Scientist: The target is a bacterial bleomycin resistance protein: MPDRATPNLPSSDFDATESFYASLGFERASRDPGWMVLERGRLTLEFFPFPGLKPDRSNFACCLRLDDLEGFYAVCLEAGIEEKAEGFPRLHPPGDKKLMAALIDPDGTLLRLIRN

The starting minibinder is: SEAEEKARNIDELRTEYLRLRDQVLKLFGPDVVSKKEVDDLVGEMENLQRRIVAAGPSEEGDFMYNNLGDLIRDAQDLYRELQ

Predicted complex (target, then binder):
């Protein structure tokens, strides 16, 4: 495995987090009660337990830089994630020819989706 | 108490951070983005960064400050893309 840096993100419920990201094509790389690692191709996300986290008060965020932004966004739509202004999880779509979209996960974490 | 006042201040800063963040996320979408809209939003985010610094050191403040930097760049990059 080549050297990399990975985001460390909160999860209020590892079962729920794993199920959510699995619907987006992430797979478990490792998991124990204190730490979970999910991978999708070259993307790696690492999670720590945060059982008291309130999604509408979370300031956690990371960036996913994607060769195929539109393809990943379509996967999010197919998983049933709604485009809406409030609520969790949710999507913010990229406009025509724009380089950016957003996913906010069930714990309120912002994933900025940026086309390479 | 000082602790209660600091917690209330952080709550206020977080509320404003989330509001501005969501406004930037709307710029990603299909609506037309104007230079004025980007400049105004960047100005509000820079002002919030200054308020966070003035509130003194905190882990949450540091996260918000850094995230605002990313959002400022996103807003500016979106405008540059349109030109």

All structures and binding effects here are predictions rather than measurements, and may be mistaken.

Binder D70, in helix 3, forms a salt bridge with the target's R112. If I introduce D70Q, does predicted binding go down?

Colleague: Yes, it drops. Q70 makes no lasting contact, and binder M64 and N67 lose their hold on target N59. A neutral amide probably cannot replace the charge pairing.

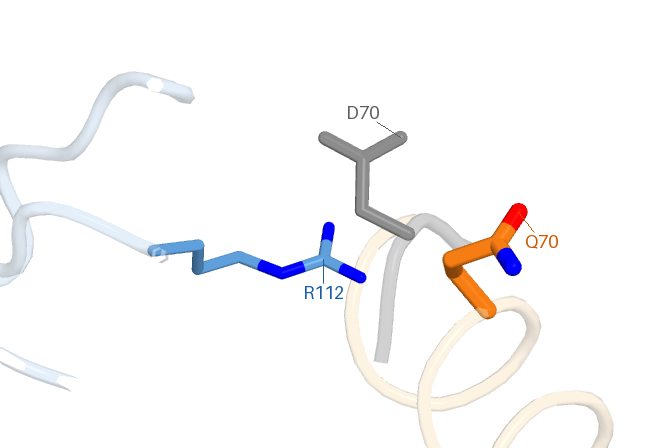
D70Q beside target R112, with the old side chain gray, the new one orange and target residues blue. Throughout, dashed lines are the polar contacts of just the one model drawn; only those that persist from model to model count as bonds in the text.

Scientist: In binder helix 1, R21 touches target L110, and F28 covers the target's M100, A101 and A102. In helix 3, D74 pairs with target R112. Briefly: R21Y, F28I, D74Y and predicted binding?

Colleague: They impair it greatly. No reliable pose emerges, so contacts cannot tell us which mutation is responsible.

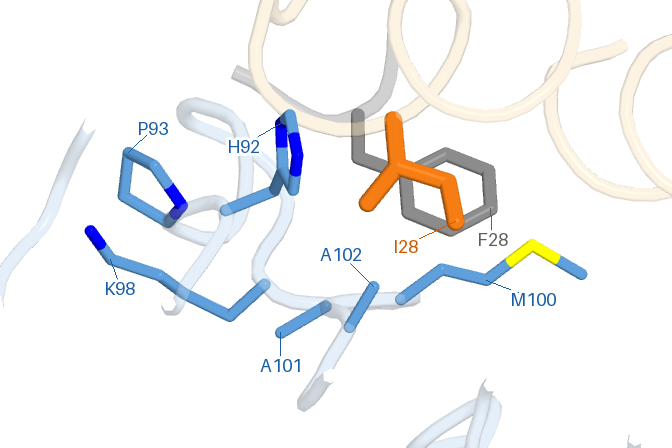
F28I with target residues including M100, A101 and A102.

Scientist: Binder D11, in helix 1, forms a salt bridge with target R57. Does a variant with D11E and F28W retain less predicted affinity than the parent?

Colleague: Yes, far less. E11 keeps the bridge, but W28 loses target A101 and A102, and nearby hydrogen bonds to target K98 disappear. Tryptophan may fit this strand poorly, though its effect isn't isolated.

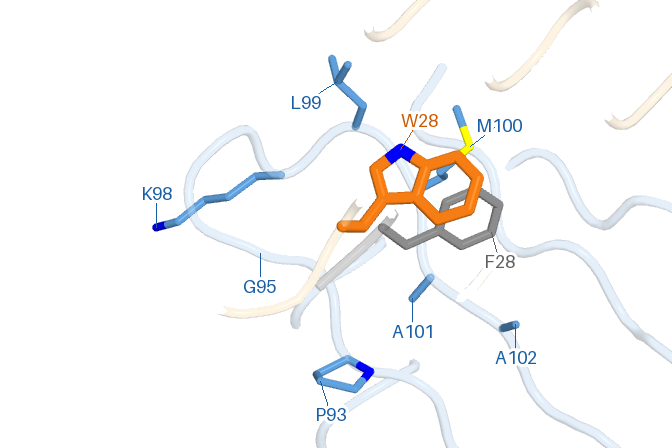
F28W with target G95, K98, M100 and their neighbours.

Scientist: Binder D22, in helix 1, pairs with target R90. Would the D11E, D22N, D70G variant, which alters charged partners of target R57, R90 and R112, bind weaker or stronger?

Colleague: Much weaker, the prediction says. E11 keeps its bridge, N22 offers R90 only a hydrogen bond, and G70 hardly reaches R112. Lost charge pairing is a plausible cause.

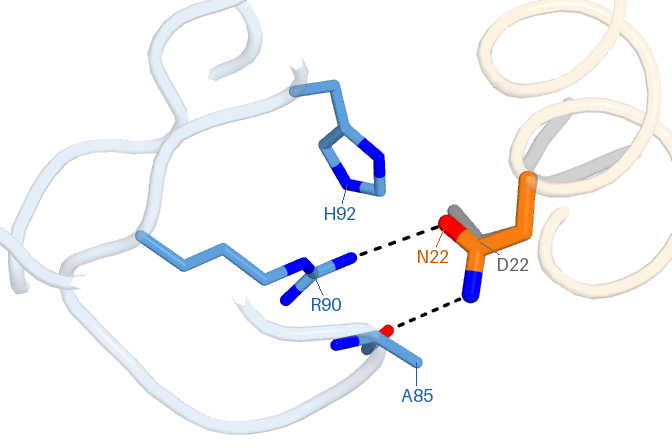
D22N with target A85, R90 and H92.

Scientist: Binder L78, in helix 3, rests against target K98. Would L78Y bind less well than the parent?

Colleague: No, it is expected to bind about as well, so the parent stays. Y78 lies against target L99 and M100, while gains and losses elsewhere seem to cancel.

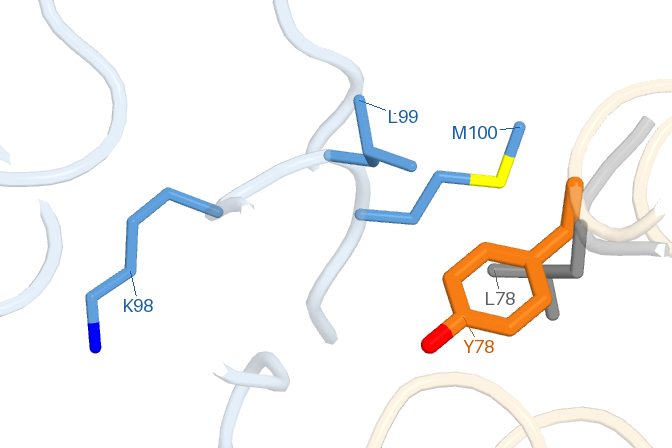
L78Y with target K98, L99 and M100.

Scientist: In binder helix 3, E60 hydrogen-bonds to target N59, and D77 grazes target M100. Do E60H and D77M tighten or loosen the modelled complex?

Colleague: They tighten it, and this becomes the parent. H60 adds a backbone hydrogen bond to N59, M77 settles against M100, and binder D11 and T15 gain hydrogen bonds to target R57, although those to target K98 go. Either mutation could contribute.

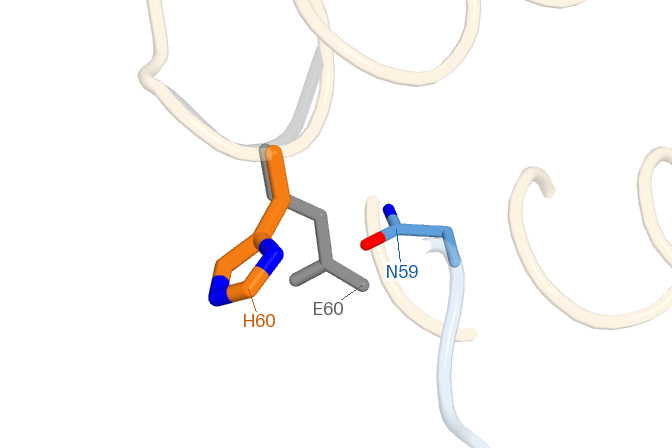
E60H beside target N59.

Scientist: So if I introduce H60E, replacing that histidine bonded to target N59 while keeping binder M77, does predicted binding go down?

Colleague: Yes, it drops. E60 still bonds to N59, but the backbone bond and the added bonds to target R57 vanish. Histidine helps in this setting, perhaps by seating the binder against that target loop.

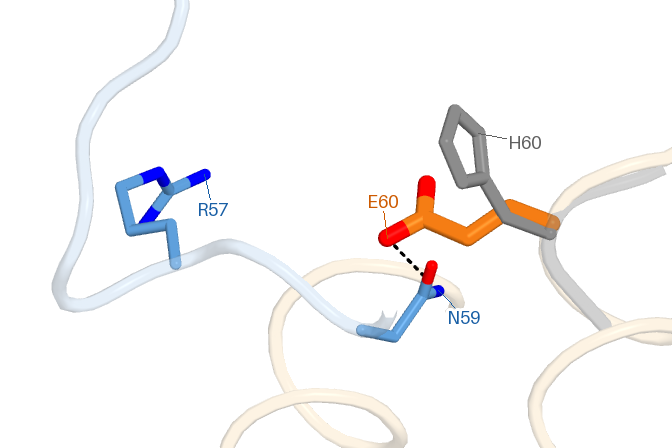
H60E with target R57 and N59.

Scientist: Binder R14, in helix 1, lies against target R57 despite their like charges, and hydrogen-bonds to its backbone. What does R14W do to predicted binding?

Colleague: It impairs it severely, leaving no dependable pose. Arginine's flexible reach and hydrogen bonding may outweigh the repulsion, or tryptophan may simply be too bulky.

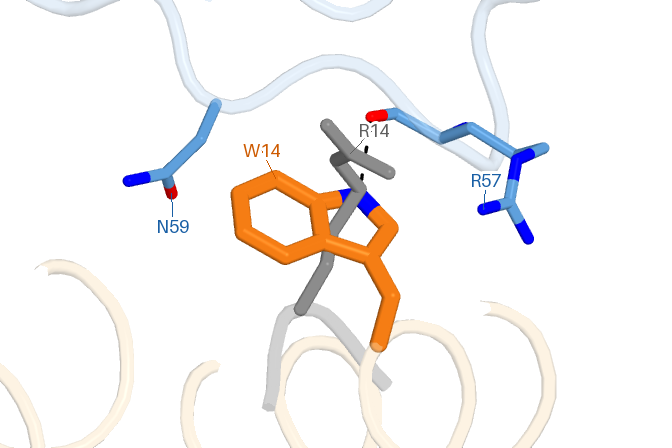
R14W with target R57 and N59.

Scientist: In binder helix 1, Y17 touches target N59 and L18 touches target R57. With Y17W and L18P, plus D70E at the bridge to target R112, does the variant retain less computed affinity?

Colleague: Yes, much less, and its placement is uncertain. Proline could disrupt the helix, but the mutations cannot be separated here.

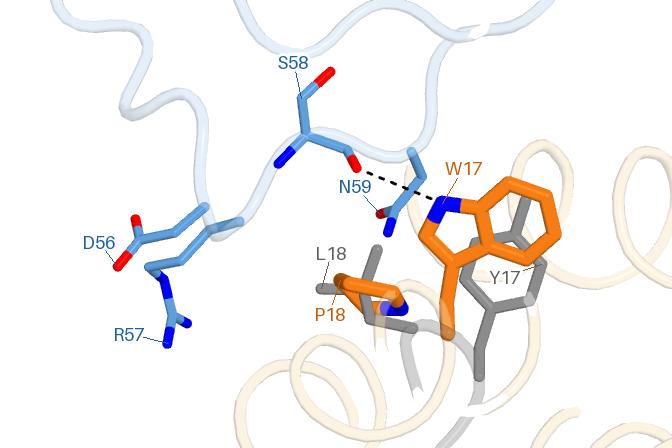
L18P and Y17W with target D56, R57, S58 and N59.

Scientist: Binder F63, in helix 3, leans on target F60. Would F63R bind weaker than the parent, or stronger?

Colleague: Stronger, by prediction, and it is carried forward. R63 keeps the F60 contact and both touches and hydrogen-bonds to target N59, though binder F28 and M77 lose some strand contacts. Arginine probably suits this loop by combining a long hydrocarbon stem with a polar tip.

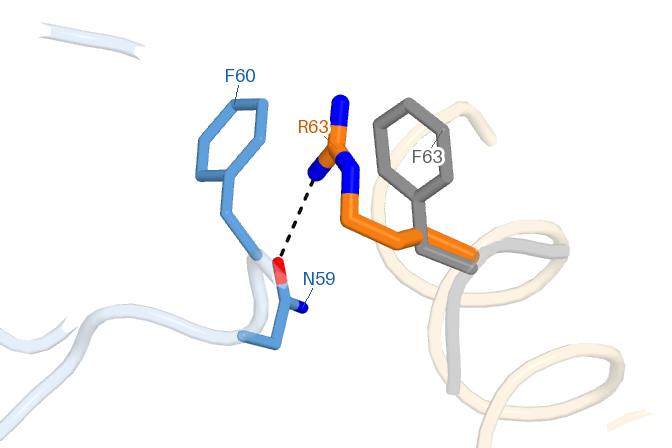
F63R with target N59 and F60.

Scientist: Binder N9, in helix 1, has no stable target contact; H60 bonds to target N59, and M77 now only brushes target L99. Do N9I, H60E and M77T tighten or loosen the modelled complex?

Colleague: They tighten it, giving a new parent. I9 stays out of contact, E60 bonds to and rests on N59, and T77 meets target M100. Binder F28 regains target A101 and A102, and binder G29 bonds to the backbone of target P93. H60E alone was unfavourable earlier, so either its setting matters or the other mutations outweigh it.

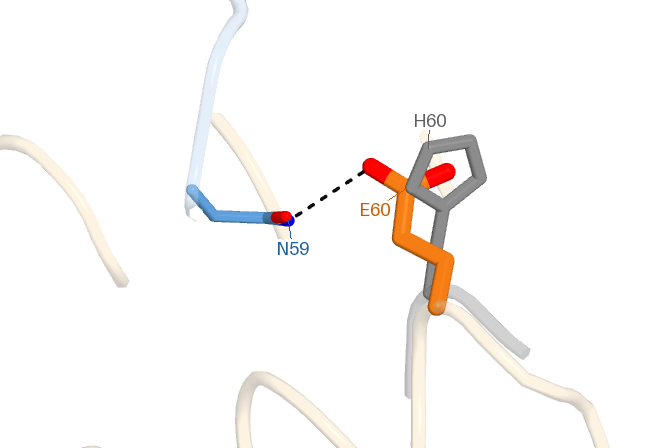
H60E beside target N59.

Scientist: Binder R14 contacts target R57, loop residue G29 has that bond to target P93, and R63 spans target N59 and F60. If I introduce R14S, G29L and R63I, does predicted binding go down?

Colleague: Yes, sharply. S14 scarcely reaches R57, L29 trades its hydrogen bond for packing, and I63 merely touches N59, which binder E60 also lets go. The combined loss of reach and hydrogen bonds probably explains it.

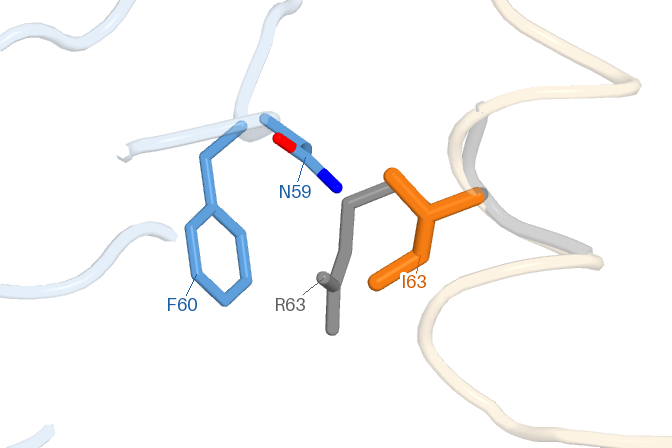
R63I with target N59 and F60.

Scientist: Binder R21 lies on target L110, and N67, in helix 3, bonds to the backbone of target N59. Briefly: R21Y with N67I, and predicted binding?

Colleague: They impair it greatly, with no trustworthy pose. Isoleucine's side chain cannot make that hydrogen bond, but either mutation might be responsible.

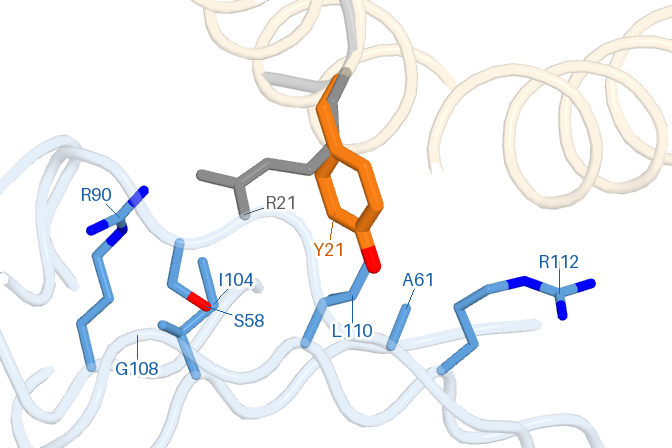
R21Y, laid onto the earlier design's pose, with target residues including R90, I104 and L110.

Scientist: Binder F28 covers target M100 through A102 and shares a backbone bond with target G95, while binder E60 holds target N59. Does the F28R, E60D variant retain less predicted affinity?

Colleague: Yes, it retains less. R28 loses A102 and G95, and the shorter D60 keeps its hydrogen bond but not its packing. The bond to target P93 also goes. A charged side chain may suit that nonpolar strand poorly, though E60D could share the blame.

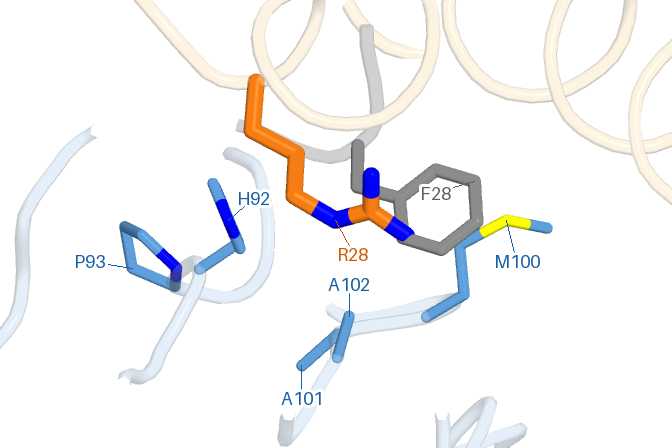
F28R with target H92, P93, M100, A101 and A102.

Scientist: Binder D11 still pairs with target R57. Would D11V bind weaker or stronger?

Colleague: Probably neither; the predictions are roughly equal, and the parent stays. V11 loses the bridge, while binder D31 gains contact with target D96. This salt bridge appears dispensable, or its loss is offset.

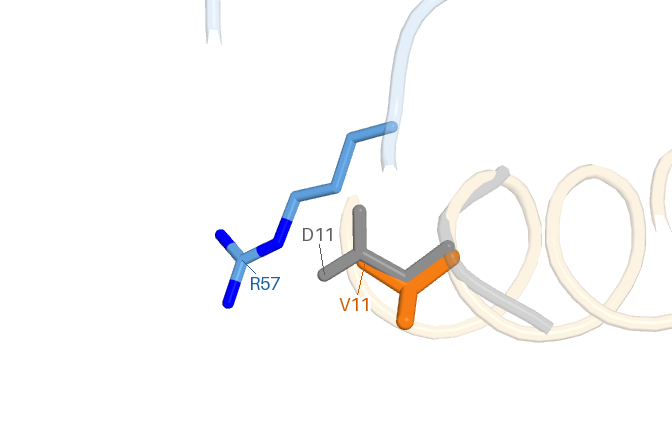
D11V beside target R57.

Scientist: Binder R21 touches target L110 but sits near the target's R90, another positive charge. Would R21Y alone bind less well than the parent?

Colleague: Yes, far less well in the model. Y21 still touches L110, but binder L25 loses target A102 and L110, and binder L18 loses target R57. The rigid ring may displace helix 1, which could also help explain the earlier variants containing R21Y.

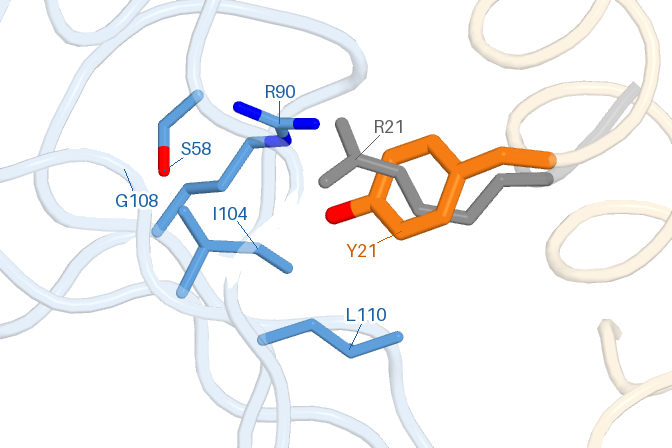
R21Y with target S58, R90, I104, G108 and L110.

Scientist: Which design comes out best overall?

Colleague: The one carrying N9I, F63R and D77T relative to the start, with glutamate back at position 60. It is predicted to bind far better than the starting design: SEAEEKARIIDELRTEYLRLRDQVLKLFGPDVVSKKEVDDLVGEMENLQRRIVAAGPSEEGDRMYNNLGDLIRDAQTLYRELQ

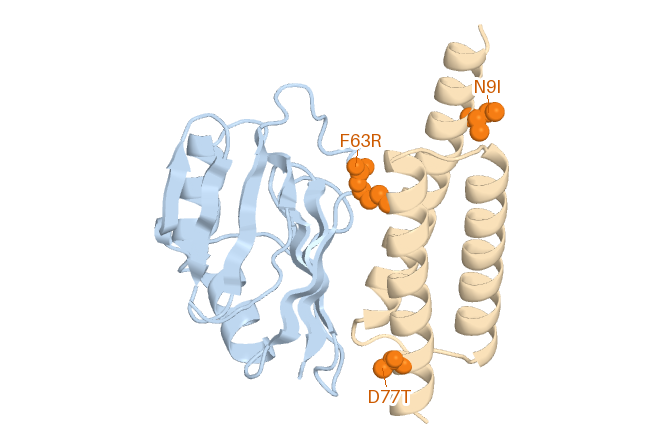
The final complex, with the target pale blue, the binder pale orange and side chains that differ from the start as orange spheres.

Scientist: What does this target want from a binder?

Colleague: The predictions favor nonpolar cover for the target's strands around M100, A102 and L110, supplied by binder L25 and F28. They favor acids facing the target's strand arginines: binder D70 and D74 at R112, and binder D22 at R90, although only D70 is tested alone. Along the target's R57 to F60 loop, they favor side chains that can both pack and hydrogen-bond, notably binder R14 and R63, supported by positions 60 and 67. Binder positions 11 and 78 tolerate some change.

They argue against neutralizing binder D70, or swapping binder R14 or R21 for a large aromatic, even though both sit near target arginines. Replacing binder F28 or putting proline in helix 1 also looks risky, though that evidence comes only from combined mutations.